# Designing a minibinder against a PEP-utilising enzyme mobile domain

The target was the PEP-utilising enzyme mobile domain-containing protein from Alcaligenaceae.

Target sequence: MTTDAEHDNADGAHAWRGTPAAGGHAQGVAFVARTPSEGLAMPPGGILVAPSTDPAWTPLFLRAGALVMEAGGYLSHGAIVAREFGIPAVVNVQGILRHIASGDMLEVDASRGTVRRVAAADSAAPDADQR

Starting binder sequence: SKLSKKERERRLRERLEEKLEELVEQGEALDLSPAELRAWQEAAFYMAINLFKPGGDKELAKKAEKGLEEFVKGKVKFKDLREAAKYVFKVIDQ

In silico complex, binder last:
């Protein structure tokens, strides 16, 4: 029994565009953090989804598999760190925090500035956050 | 081909030193909880790993990774962020 994989079920929202900040491609589990403290629970390699960032976020950037930021530009702190350390990053991704939850599977094509929700299993991904 | 291995490692080490000093300055400007401090100390190791791995210096990256493993396992502990940054150099220089 499978949920319809071609049936994107996020109220029509399954892809977002922002500004390429550091090139590369990553696929992985989203971890939404609105503060650096919340991000401490992110496993290494997670795709960090955050509203905006400042230097307090630096440890999270360095362990992330990719960065997705709702605000910020090419010269924001997170973008600069991502370029220096080769971490795929997209910034200025308007609206993504309204549509993405921790545990969602994302594909980040940072060279093109796109973020997509991958049609994985419909089950929630509580294990990344609740266990 | 144009730079010896020793010269490439020296340049990467100098860049790491610059970036670790920036990391320490940034972290010391913050009021870090104990858990946050540990994350910042961990970041010092990731900084080295992320610089050396793309630079093709697998030996130095492995040393930094081993140091991180020992830190995560609790085999080493640091009183502040600067001590962690110094330890990163100690392990890559071994």

All structures here were predicted, and every binding outcome was computed from those models rather than measured.

## The patch around target Leu62, Glu84 and Phe85

The first step, L30M+E36K+M47F, read as a large loss in predicted affinity. In the starting design, which served as the first template, the binder's loop residue Leu30 had rested against target Ala56. On binder helix 2, Glu36 had grazed target Ser37 and Leu40, and Met47 had packed against target Leu62 and Phe85. The variant could not be placed reliably on the target. A rigid ring may fit poorly where flexible methionine sat, but none of these mutations was tested alone.

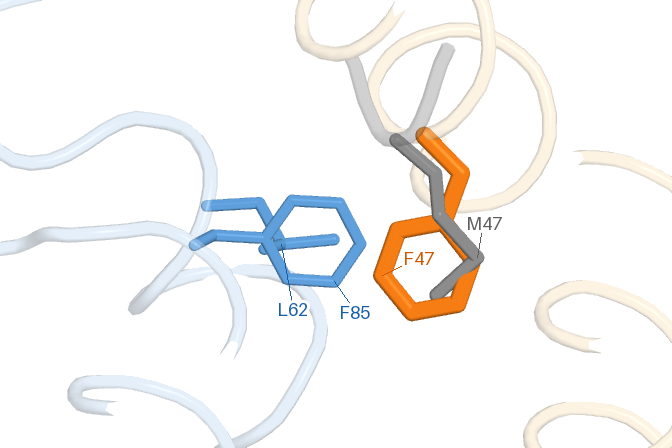
M47F beside target Leu62 and Phe85, with the old side chain in gray, the new one in orange and target residues in blue. Each close-up shows one of several predicted models, with close polar atoms joined by dashes; a bond that most other predictions lack is treated as absent in the text.

Introducing R15M lowered predicted binding sharply. Arg15, on binder helix 1, had only brushed target Glu84, yet with methionine there the model found no convincing complex. So light a contact hardly explained the loss, although attraction between opposite charges can matter without close packing.

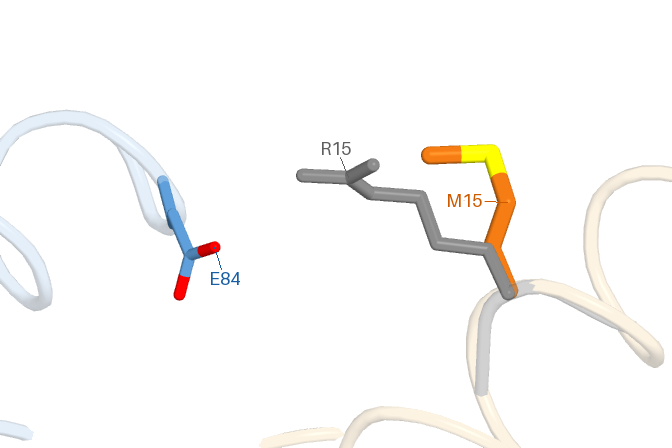
R15M near target Glu84, with the variant laid onto the earlier design's pose.

The L51Y variant was predicted to bind about as well as the template. Leu51, on binder helix 2, had just reached target Phe85, whereas tyrosine packed against it. Aromatic rings often make good neighbors, but the closer contact brought no clear benefit, and the mutation was not kept.

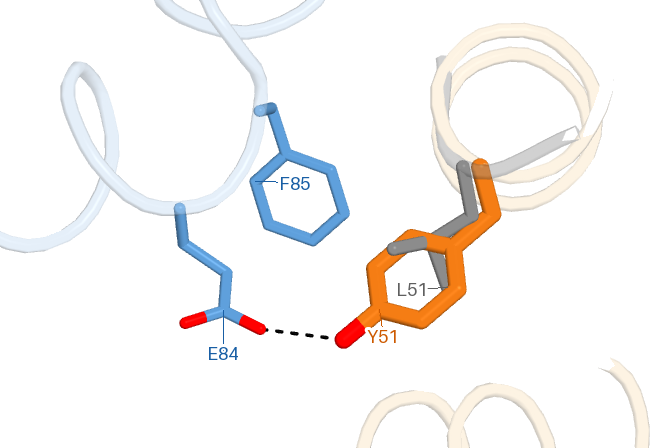
L51Y beside target Glu84 and Phe85.

In the modelled complex, G27A was an affinity-neutral change. Neither glycine nor alanine at this position on binder helix 1 made lasting contact with the target. Alanine generally favors a helix more than glycine does, but no advantage showed, and Gly27 stayed.

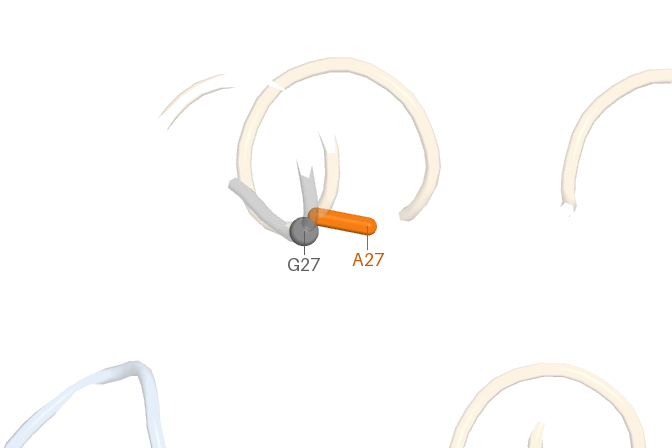
G27A, with no target residue close enough to be drawn.

As for Y46F, the binder ended up with much the same predicted affinity. Tyr46, on binder helix 2, had lain against target Leu62 and Arg63. Phenylalanine kept both contacts and added target Pro44, suggesting that the tyrosine hydroxyl was dispensable. The template was unchanged.

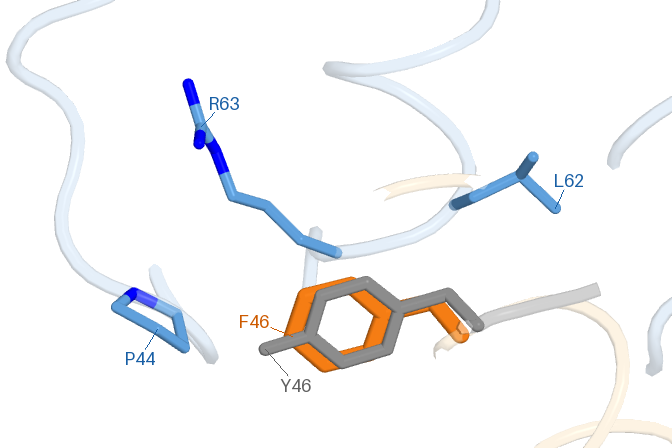
Y46F among target Pro44, Leu62 and Arg63.

The verdict on N50D was a steep drop in computed affinity. Asn50, on binder helix 2, had hydrogen-bonded to the backbone of target Leu62 and packed against target Phe85. With aspartate, no dependable binding arrangement emerged. Aspartate is nearly the same shape, but it lacks the amide's hydrogen-bond donor and carries a negative charge, probably costly beside these nonpolar side chains.

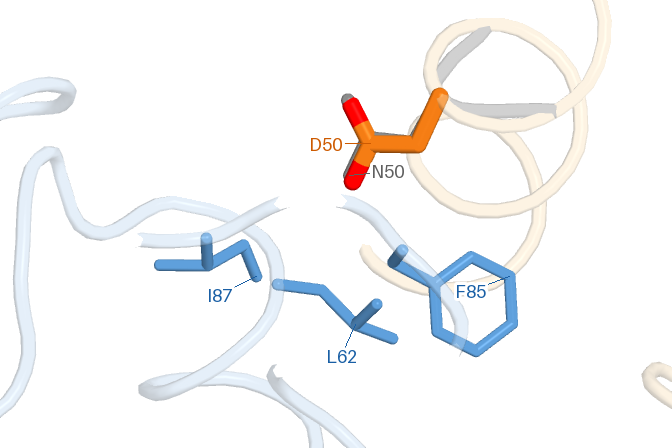
N50D near target Leu62, Phe85 and Ile87, with the variant laid onto the earlier design's pose.

## The surface around target Leu40, Pro59 and Arg63

Introducing A39L raised predicted binding. Ala39, on binder helix 2, had scarcely reached target Leu40 and Pro59. Leucine packed against both and against target Leu60, apparently covering a hydrophobic patch that a methyl group had left open. The binder's Arg15 also gained a hydrogen bond to the backbone of target Glu84. This variant became the template.

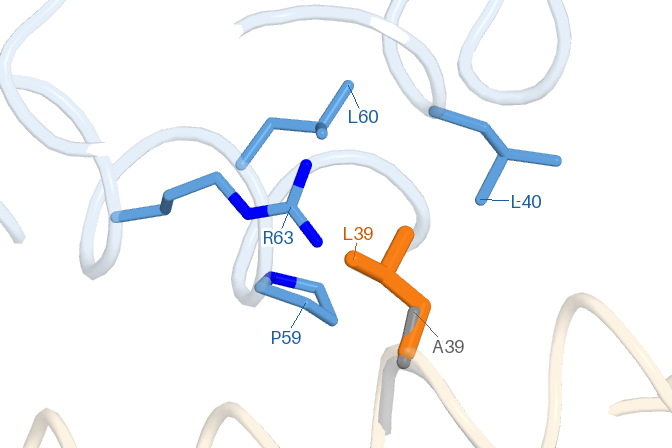
A39L among target Leu40, Pro59, Leu60 and Arg63.

The L23M+L39E+M47F variant was predicted to bind far worse. Leu23, on binder helix 1, had lightly touched target Thr58, while the binder's Leu39 and Met47 had each covered nonpolar target residues. No credible complex was obtained. Placing a carboxylate against target Leu40, Pro59 and Leu60 was a plausible cause, but M47F had also been part of the first step's loss, and the effects could not be separated.

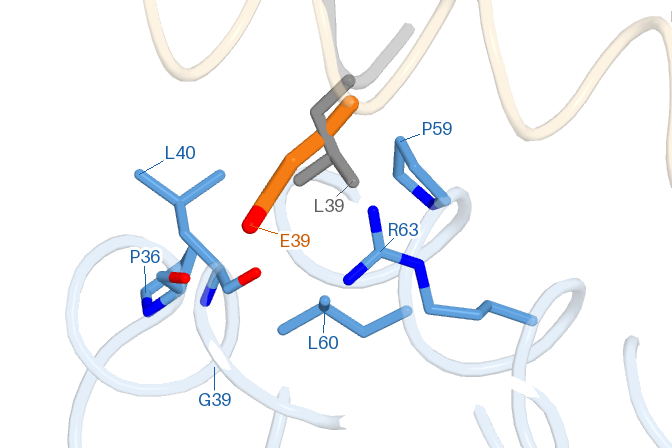
L39E near target Leu40, Pro59 and Leu60, with the variant laid onto the earlier design's pose.

For the modelled complex, E42D was a strongly affinity-reducing change. Glu42, on binder helix 2, had formed a salt bridge with target Arg63, and the aspartate variant had no well-defined position on the target. Aspartate keeps the charge but is one methylene shorter, so the bridge probably depended on reach as well as charge.

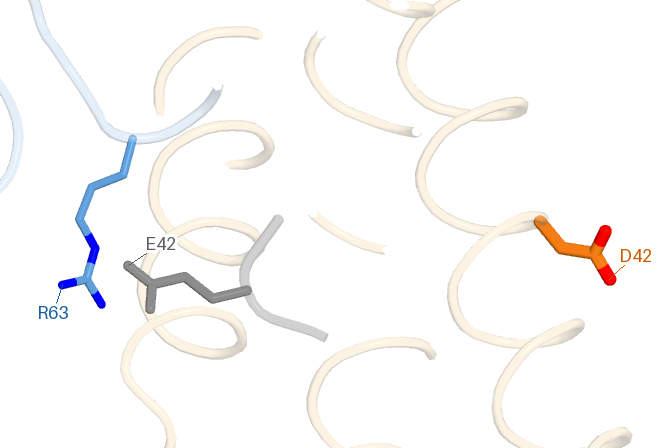
E42D near target Arg63, with the variant laid onto the earlier design's pose.

As for L30F+E42D+L51R, predicted binding ended up much weaker. In the template, the binder's Leu30 had packed on target Ala56, its Glu42 had paired with target Arg63, and its Leu51 had by then settled against target Phe85. The model again could not place the binder with confidence. Since E42D alone had been enough for such a loss, this step said little about the other two mutations.

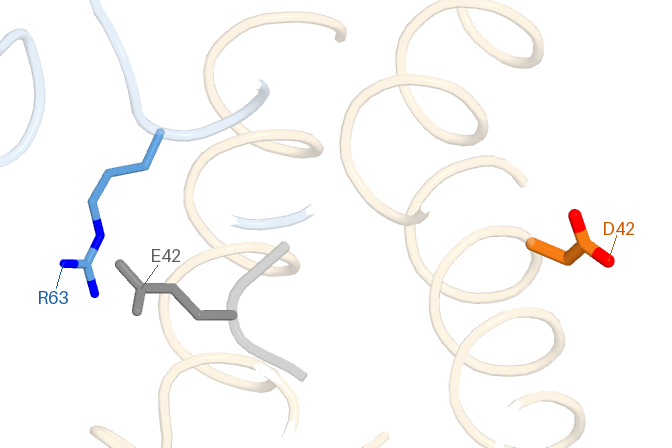
E42D near target Arg63, with the triple variant laid onto the earlier design's pose.

The reading on S33D+E36M+L51Y was a gain in predicted affinity. The binder's Glu36 had only skimmed target Ser37, whereas methionine packed against target Pro36, Ser37 and Leu40. Binder position 33, in the loop, had no steady target contact before or after, and Tyr51 lay against target Phe85 as leucine had. The binder's Arg15 lost its backbone hydrogen bond to target Glu84. Extra hydrophobic coverage by Met36 was the likeliest explanation, given that L51Y had been neutral in an earlier template, but no variant isolated it. All three mutations were carried forward.

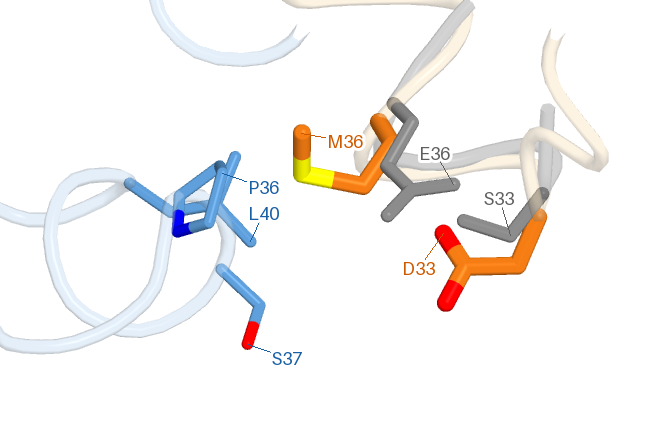
E36M and S33D, with target Pro36, Ser37 and Leu40.

Introducing K19R+L39I+E42M greatly lowered predicted binding, and no trustworthy complex remained. Lys19, on binder helix 1, had packed against target Glu84 and Phe85 and formed a salt bridge with that glutamate. Arginine retained the charge in a different shape, and isoleucine moved the branch at binder position 39 closer to the backbone. Methionine at binder position 42 could not form a salt bridge with target Arg63. That fitted the E42D result, although any of the three mutations might have contributed.

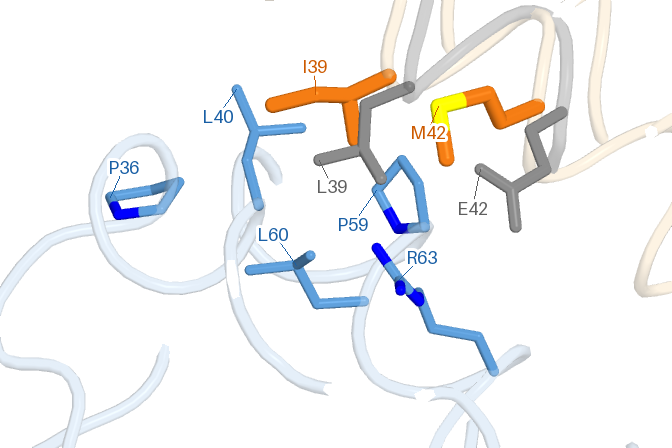
L39I and E42M near target Leu40, Pro59, Leu60 and Arg63.

## The contacts at target Pro44, Ala56 and Arg63

The L30S+M36F+Y46H variant was predicted to bind much worse, though its contacts could still be traced. The binder's Ser30 lost the contact that leucine had made with target Ala56, and its His46 kept target Leu62 but no longer reached target Arg63. Phe36 covered the same target residues as methionine had. Elsewhere, the binder's Trp40 gained packing on target Thr58 and its Ala43 on target Leu62, without rescuing the result. The smaller side chains at positions 30 and 46 were reasonable suspects, but neither was isolated.

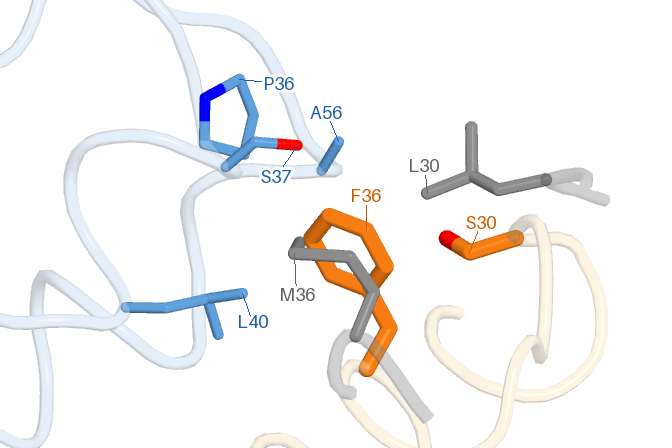
M36F and L30S, with target Pro36, Ser37, Leu40 and Ala56.

In the modelled complex, Y46R was an affinity-enhancing change. The binder's Arg46 kept tyrosine's packing against target Leu62 and Arg63 and extended to target Pro44, despite bringing a positive charge close to Arg63. Arginine's long chain and flat tip can pack against other side chains, and the binder's nearby Glu42 may have eased the repulsion. Phenylalanine had also reached Pro44 without a gain, so that contact did not fully explain the result. This variant became the template.

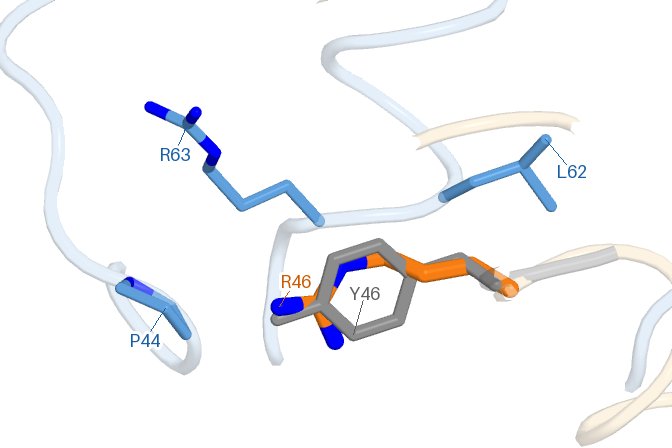
Y46R among target Pro44, Leu62 and Arg63.

As for L30R, the binder ended up with about the same predicted affinity. Arginine packed on target Ala56 as leucine had, perhaps through the nonpolar part of its side chain. This loop position evidently tolerated a charge, but the template kept Leu30.

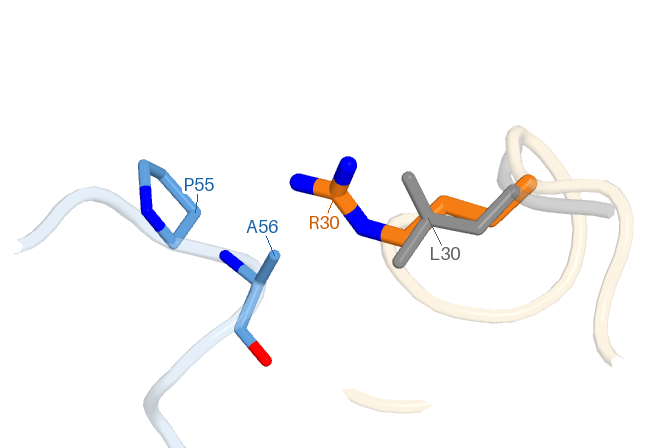
L30R beside target Pro55 and Ala56.

The verdict on R46Q was a large loss in computed affinity. The binder's Gln46 touched only target Leu62, giving up target Pro44 and Arg63, and its Tyr51 lost both its packing on target Phe85 and a hydrogen bond to target Glu84. Removing the like-charge pairing thus brought no net benefit. Glutamine, like histidine before it, seemed too small to span this surface, and Arg46 stayed.

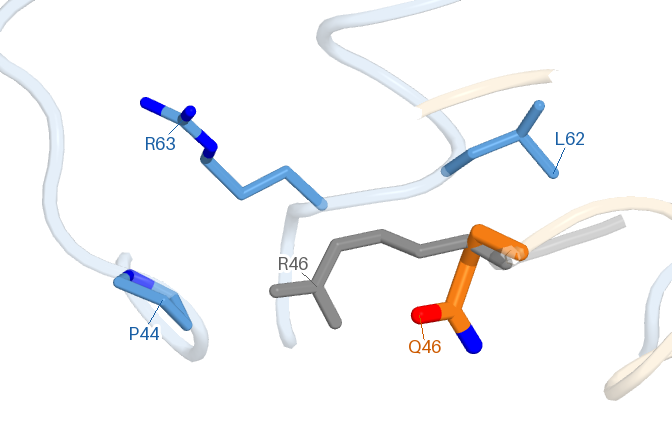
R46Q near target Pro44, Leu62 and Arg63.

## The interface as a whole

The best design carried S33D+E36M+A39L+Y46R+L51Y. It was predicted to bind far better than the starting design, with a confidently modelled interface.

Final binder sequence: SKLSKKERERRLRERLEEKLEELVEQGEALDLDPAMLRLWQEAAFRMAINYFKPGGDKELAKKAEKGLEEFVKGKVKFKDLREAAKYVFKVIDQ

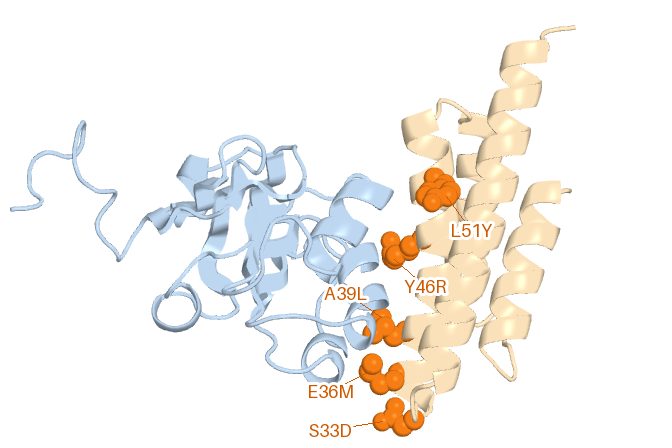
The whole final complex, with the target in pale blue, the binder in pale orange and side chains that differ from the start as orange spheres.

The predictions favored a binder whose second helix covered the target's nonpolar surface. Leucine at binder position 39 suited target Leu40, Pro59 and Leu60, and methionine at 36 extended the coverage to target Pro36 and Ser37, though its benefit was seen only in combination. The binder's Trp40 and Ala43, never varied, rested on target Pro59, while its Met47 lay against target Leu62 and Phe85. Binder position 46 appeared to need a large side chain spanning target Leu62 and Arg63, with arginine preferred over the aromatics tried.

Around that packing, the models favored specific polar partners: glutamate at binder position 42 for target Arg63, arginine at 15 for target Glu84, and neutral asparagine at 50 beside target Phe85. The binder's Lys19 and Tyr51 also contacted target Glu84, while binder positions 27 and 30 tolerated alanine and arginine, respectively.

The clearest changes to avoid, each predicted to be very costly on its own, were shortening Glu42 to aspartate, giving position 50 a negative charge, replacing Arg15 with methionine and shrinking Arg46 to glutamine. Glutamate or isoleucine at 39 and phenylalanine at 47 warranted caution too, although they appeared only alongside other mutations.